# Substitutions in a minibinder against a GCN5-related N-acetyltransferase

The target was a GCN5-related N-acetyltransferase from Bacillota.

Target sequence: MLDKTIPYYHVLMKREEGKTLSKFVLPAQFKFTLFKPGDEKEWAEIETSVAEFNRAVDALVYFQNDYLPYIKELERRCLFIENNEGLKVATLTIWWCYTGVRRDPWIHWVAVRPEYQGLGLGKALVYEGLRRLLEIEGDGNVYLHTQTWSYKAIGIYKKSGFEITQEKGLGGFQNCDYHKAMELLKKYL

Starting binder sequence: MRIRLTTRELRGLAKAFRSRFAPNMSKSTIYSLLFAFMDQYGIEVEEDEDFYEEFLDGDDELDEEDVDLDDPEFRLLLYRAKGFLRA

Backbone model:
Amino acid sequence: MLDKTIPYYHVLMKREEGKTLSKFVLPAQFKFTLFKPGDEKEWAEIETSVAEFNRAVDALVYFQNDYLPYIKELERRCLFIENNEGLKVATLTIWWCYTGVRRDPWIHWVAVRPEYQGLGLGKALVYEGLRRLLEIEGDGNVYLHTQTWSYKAIGIYKKSGFEITQEKGLGGFQNCDYHKAMELLKKYL
Amino acid sequence: MRIRLTTRELRGLAKAFRSRFAPNMSKSTIYSLLFAFMDQYGIEVEEDEDFYEEFLDGDDELDEEDVDLDDPEFRLLLYRAKGFLRA
């Protein structure tokens, strides 16, 4: 859930290698699935439903250009939650970014359709996404980029072992907002 | 393949990005994030004397620049920048 009434500061988070990951149970009426060709439309709908894009067609064009070239990776890295009617209601993508020549695992595009928020699906996505990420990449540091509007999601990331980092240069990000973000987030975490 | 942007085009991108996605984002934050995006995508900026005034000025104001929001190449660039900054 985004709170767009507060200042927008970007936030980098790091999960150190060696941390244990608590188990989490997905509610019975839901199941995890992985991307298959044709699912890009539902991905676009989910991300548009949370206002990441103005229109689903814009999200689809972005996905077609930036993700579909890696379709074999999507088939094992782009995670969905489906309800019992086969509708995809949430997504998380296990991806990567470069810090210089070092390729690191990153979590991208965590979203839950508004009408399905508050049911524990965001937490289930993050925990299962991390479990699958560690299977794919092995035990190591994991990163993500987020922002202060999603402080509820930041809380979920912290419970899964992420901490807000001041480190500069991760994924090319200078991380100029660290102090402003930390001060603002004192009120909400 | 690298894309090249002028300072005017970069200002237009920053203004469009703030107005559409993050109106509460400061100018310094926008440029810091856009430079990270451009570095990862191999996008170069033609840095000139106006470039220093734009980035080192403490003024948070983004001047109005005419950008064609209906231009497909600009829209793709704008949404790629948005996509890069989203976890």

All structures and binding effects were computational predictions, with nothing measured experimentally.

## 1. R2->K

Binder R2, in the N-terminal loop, had no stable contact with the target. Upon R2->K, the complex was predicted to form far more readily, and this variant became the working design. K2 made no stable contact either, so its own interactions did not explain the gain. Elsewhere, binder P23 and N24 gained contacts around target Y8 and Y9, while binder L33 and L85 lost contacts.

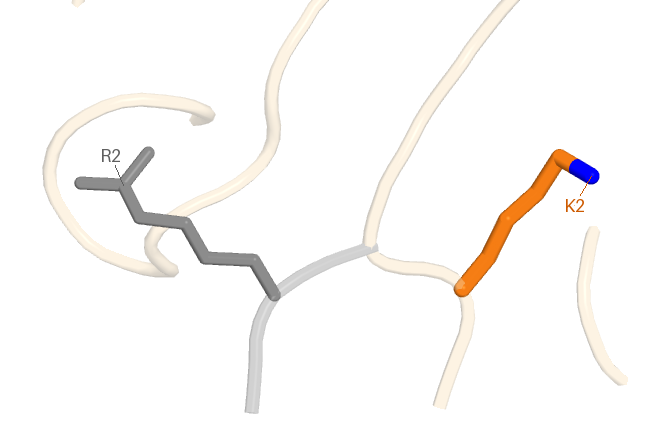
R2->K, with the old binder overlaid on the new pose (old side chain gray, new orange); target residues, blue in close-ups, are too distant to appear. Dashes in these pictures mark polar contacts in a single prediction; the text follows the consensus of the predictions, so the two can differ.

## 2. A22->M

Binder A22 lay in a loop against target Y8. The predicted binding outlook for A22->M was negative, and alanine was retained. M22 still met Y8, but binder N24 lost target Y9, and binder T29 lost target F173 and D177. The longer side chain may have displaced nearby residues without finding a new partner.

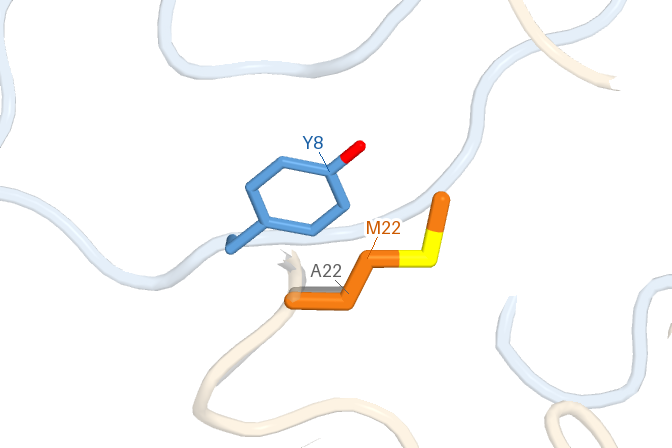
A22->M beside target Y8.

## 3. M38->A, Q40->N and Y41->R

In binder helix 2, M38 had no stable target contact, Q40 touched target C97 and hydrogen-bonded to the Y98 backbone, and Y41 hydrogen-bonded to target D66. With M38->A, Q40->N and Y41->R swapped in, the design ended up a stronger predicted binder, and all three were carried forward.

R41 formed a salt bridge with D66, N40 kept the backbone bond but left C97, and A38 stayed off the interface. Pairing a positive charge with the aspartate plausibly helped, although no substitution was tested alone.

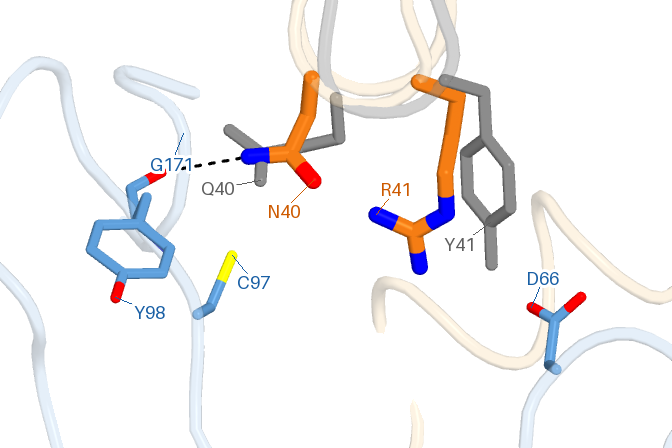
Q40->N and Y41->R with target D66, C97, Y98 and G171.

## 4. D39->R

Binder D39, also in helix 2, had no lasting partner on the target. Under D39->R, the modelled interface became neither appreciably stronger nor weaker, and the working design was unchanged. R39 hydrogen-bonded to the backbone of target G171, but the cost of ordering a flexible arginine may have offset that bond.

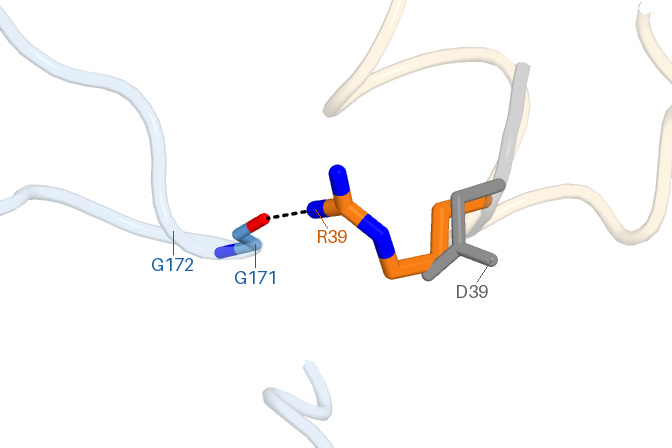
D39->R with target G171 and G172.

## 5. R80->F

Binder R80, in helix 4, rested against target Y62 and formed a salt bridge with D66. In the R80->F variant, predicted recognition of the target was poorer, so arginine stayed. F80 touched target Y62, N65 and D66 but could not pair with a charge, and the bridge between binder R75 and target D58 also disappeared. Aromatic packing apparently could not replace charge pairing along this acidic helix.

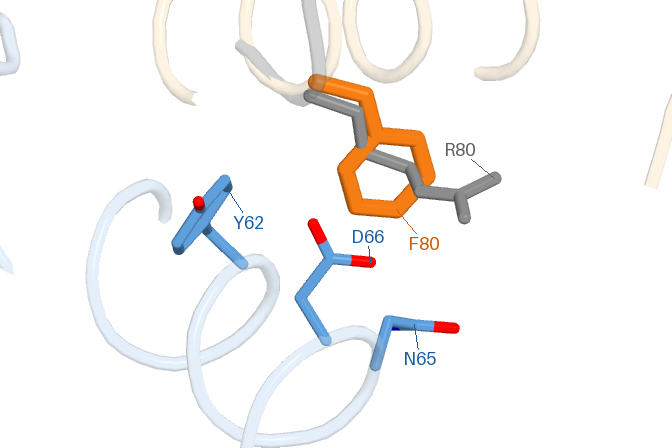
R80->F with target Y62, N65 and D66.

## 6. A36->Q

Binder A36, in helix 2, sat against target G171 and F173. Upon A36->Q, the complex was predicted to form about as readily, and the substitution was not adopted. Q36 kept those contacts and reached target G172, while binder F84 lost target L170. The target loop seemed to accommodate a larger residue without net benefit.

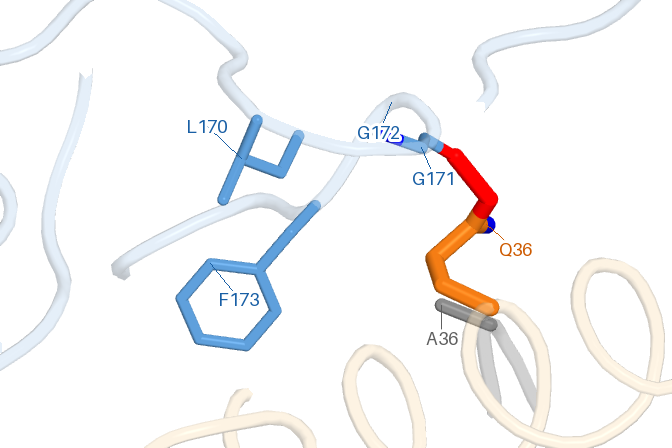
A36->Q with target L170, G171, G172 and F173.

## 7. D39->R, V45->I and L69->E

Binder D39 in helix 2 and the loop residues V45 and L69 all lacked stable target contacts. The computed outlook for D39->R, V45->I and L69->E together was roughly neutral, and none was kept. R39 again bonded to the backbone of target G171, again without evident benefit. I45 and E69 remained off the interface, which probably made them easy to tolerate.

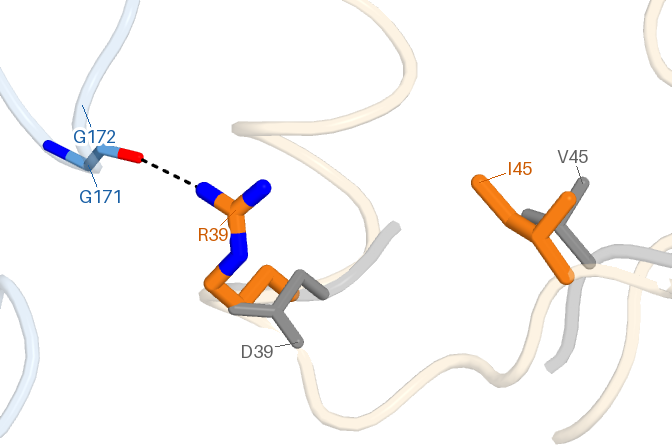
D39->R and V45->I with target G171 and G172.

## 8. N24->E, Y79->H and A87->S

Binder loop residue N24 touched target P7, Y8 and Y9 and bonded to the Y8 backbone. Binder Y79, in helix 4, met target F53 and D58 and bonded to the N54 backbone, while the binder's terminal A87 touched target L144 and made backbone bonds to V110 and H145. With N24->E, Y79->H and A87->S swapped in, the design ended up a far weaker predicted binder and was set aside.

The pose shifted. E24 only grazed Y8, H79 retained only D58, and S87 engaged target H108, W109 and H145. Binder A22 and P23 also lost their contacts. Release of that loop may have contributed, but the substitutions' effects could not be separated.

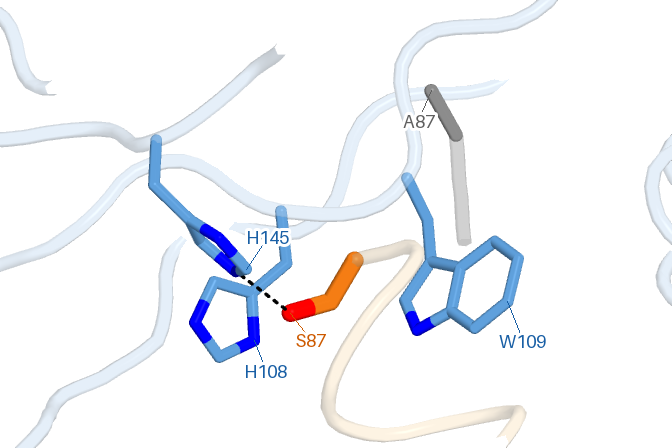
A87->S with target H108, W109 and H145, the old binder overlaid on the new pose.

## 9. N24->R, R80->V and A87->M

Binder N24 held the target loop around Y8, binder R80 paired with target D66, and the terminal A87 bonded to target V110 and H145. Under N24->R, R80->V and A87->M, the interface was expected to become far weaker, and the working design stood. The binder could not be placed reliably, leaving its new contacts unknown. Lost charge pairing, a disturbed loop and crowding at the terminus were all possible causes.

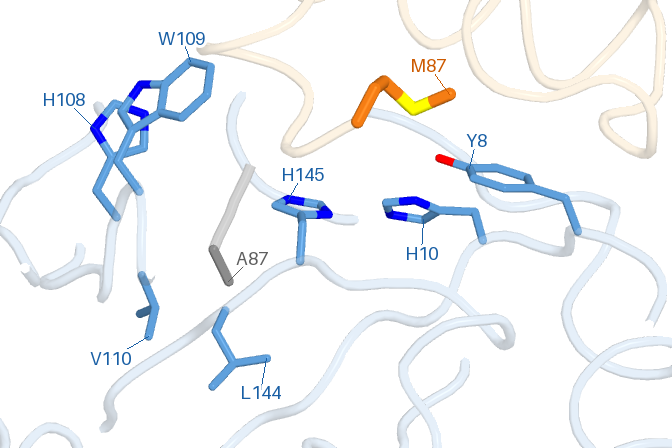
A87->M, overlaid on the earlier design's pose, with target Y8, H10, H108, W109, V110, L144 and H145.

## 10. P23->A

Binder loop residue P23 nestled against target Y8 and W149. In the P23->A variant, predicted recognition was much poorer, and proline was retained. A23 had no stable contact, and binder S26 and T29 lost their holds on target D177 and F173, respectively. Proline's compact, rigid ring probably both fitted the aromatic surfaces and shaped the loop.

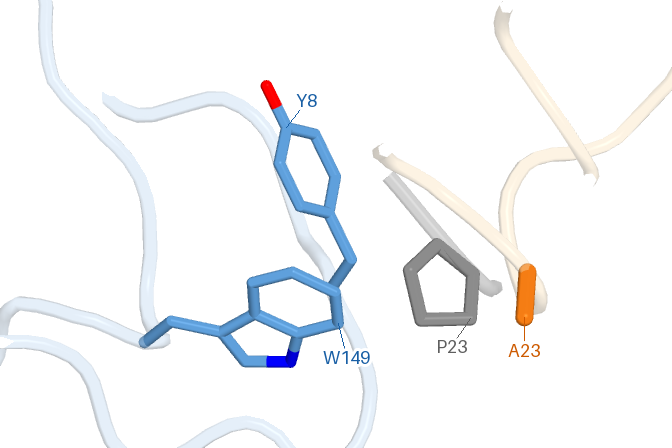
P23->A with target Y8 and W149.

## 11. D57->E

Binder D57 occupied a loop away from the target. Upon D57->E, the modelled complex formed about as readily, and aspartate was kept. E57 also found no partner, so lengthening the side chain at constant charge presumably mattered little.

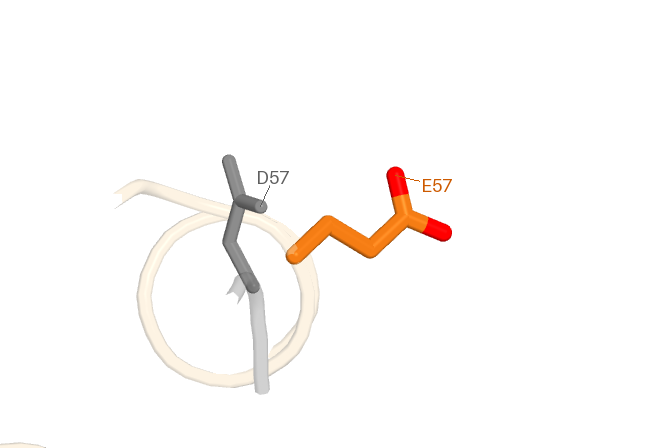
D57->E, with no target residue near enough to be shown.

## 12. M25->N, R80->V and F84->S

Binder loop residue M25 brushed target Y8, H10 and D177. In helix 4, binder R80 engaged target Y62 and D66, and binder F84 lay against target C97 and L170. The predicted outlook for M25->N, R80->V and F84->S was strongly negative, and all three were dropped. No dependable pose emerged. Removing both a charge and a hydrophobic ring from helix 4 could account for this, although a role for M25->N was not excluded.

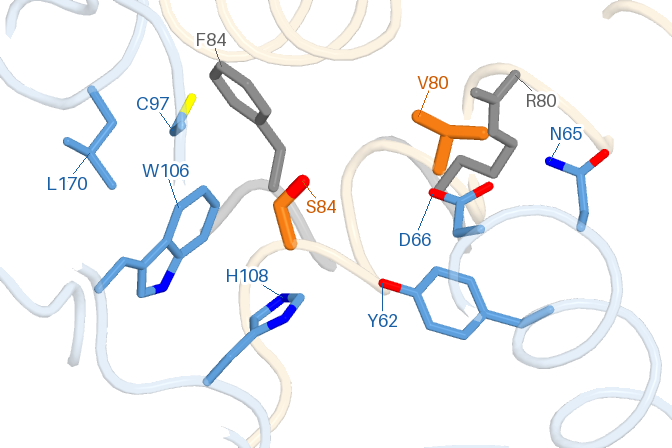
F84->S and R80->V, overlaid on the earlier design's pose, with target Y62, N65, D66, C97, W106, H108 and L170.

## 13. R20->N

Binder R20, in helix 1, made only glancing contact with target N54. With R20->N swapped in, the variant was predicted to bind much like the working design, which was retained. N20 had no stable target contact, suggesting that the original one had contributed little.

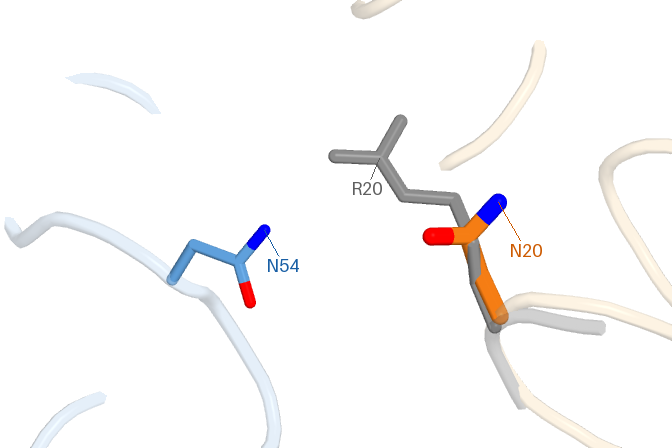
R20->N beside target N54.

## 14. F21->Y, N40->E and G83->L

Binder F21 in helix 1 skimmed target Y8 and W149, binder N40 in helix 2 bonded to the target Y98 backbone, and the backbone of binder G83 in helix 4 bonded to target H108. Under F21->Y, N40->E and G83->L, the computed interface became far weaker, and the variant was rejected.

Its placement was too uncertain to assign contacts. Leucine may have crowded a close approach that glycine allowed, or glutamate may have suited the backbone partner poorly, but no single cause was isolated.

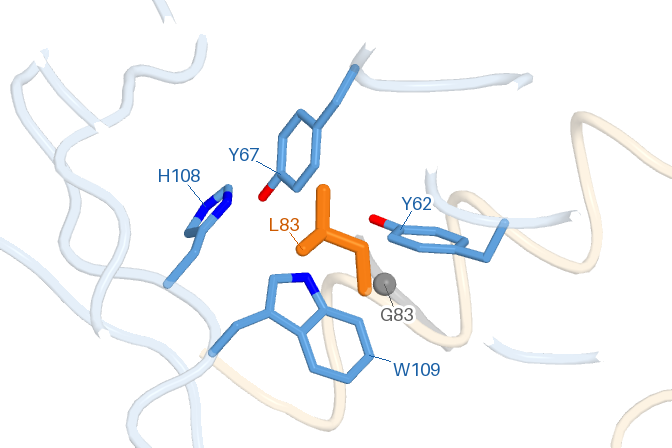
G83->L with target Y62, Y67, H108 and W109.

## 15. P23->F

In the working design, loop residue P23 still lay against target Y8 and W149. In the P23->F variant, predicted recognition was far poorer, so proline stayed. F23 turned to target K4, binder N24 picked up W149, and binder S26 and T29 lost the same contacts as with alanine. Similar losses with a small and a large residue suggested that proline's geometry mattered more than hydrophobic bulk.

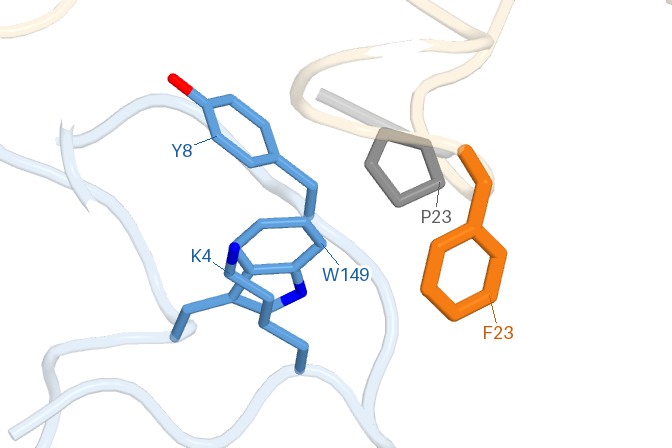
P23->F with target K4, Y8 and W149.

## 16. F21->L

Binder F21, in helix 1, lay at the fringe of target Y8 and W149. Upon F21->L, the complex was expected to form about as readily, and the substitution was not carried forward. L21 kept the same marginal contacts, so an aromatic ring appeared unnecessary here.

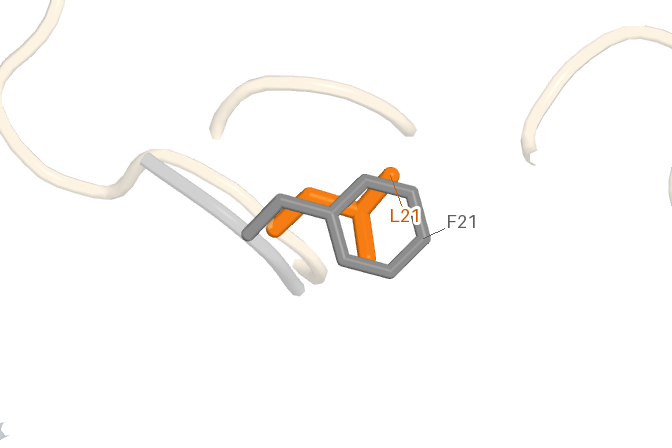
F21->L, with no target residue close enough to be drawn.

## 17. R75->Y

Binder R75, in helix 4, formed a salt bridge with target D58 while lying near the like-charged target R55. The predicted outlook for R75->Y was strongly negative, and arginine was kept. Y75 hydrogen-bonded to D58 and touched target V61, while binder P23 lost target Y8 and binder S26 lost target D177. The salt bridge probably outweighed any repulsion from R55, although local contacts did not explain the changes in the loop.

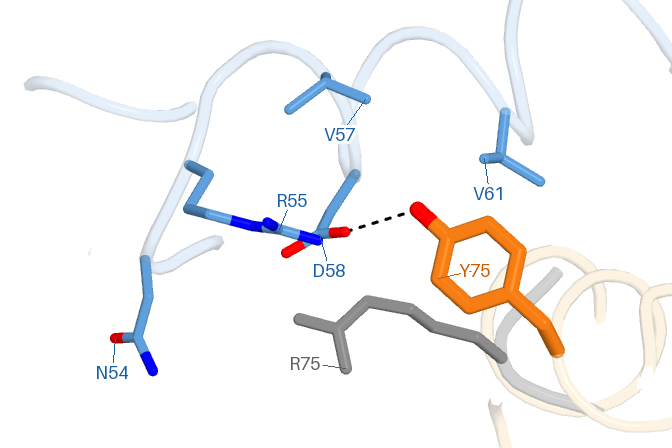
R75->Y with target N54, R55, V57, D58 and V61.

## The resulting design and the target's preferences

The best design was variant 3, which combined R2->K, M38->A, Q40->N and Y41->R and was predicted to bind far better than the start, with a confidently modelled interface.

Final sequence: MKIRLTTRELRGLAKAFRSRFAPNMSKSTIYSLLFAFADNRGIEVEEDEDFYEEFLDGDDELDEEDVDLDDPEFRLLLYRAKGFLRA

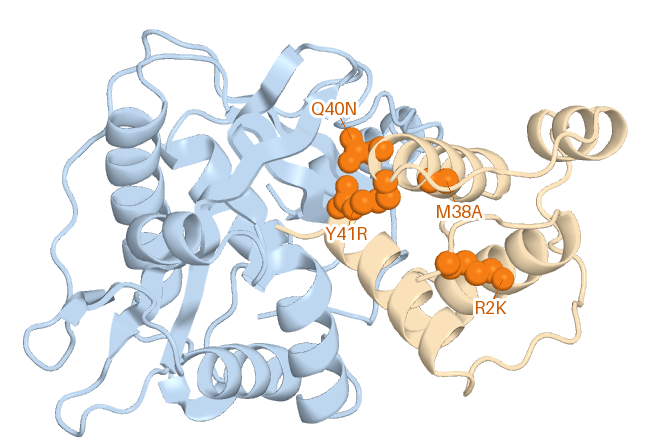
The final complex, with the target pale blue, the binder pale orange and side chains that differ from the start as orange spheres.

The predictions favored positive side chains facing the target's acidic residues: binder R41 and R80 at target D66, and binder R75 at target D58. Binder K82 and R86 likewise paired with target E52, though neither was varied. They also favored proline at binder position 23, against target Y8 and W149, in a loop whose small polar residues N24 and S26 supplied hydrogen bonds.

The modelled interface further rested on binder helix 2 lying along target F173, an amide at binder position 40 bonding to target Y98, and packing by binder Y79, F84 and L85. The binder's small G83 and A87 bonded to the target through their backbones. These preferences were less certain, being drawn from the structure or from combined substitutions.

The predictions argued against replacing binder P23, exchanging R75 or R80 for aromatic residues, or enlarging A22 to methionine. The single substitutions at binder positions 20, 21, 36, 39 and 57 were tolerated but brought no clear predicted gain, even where they added a contact.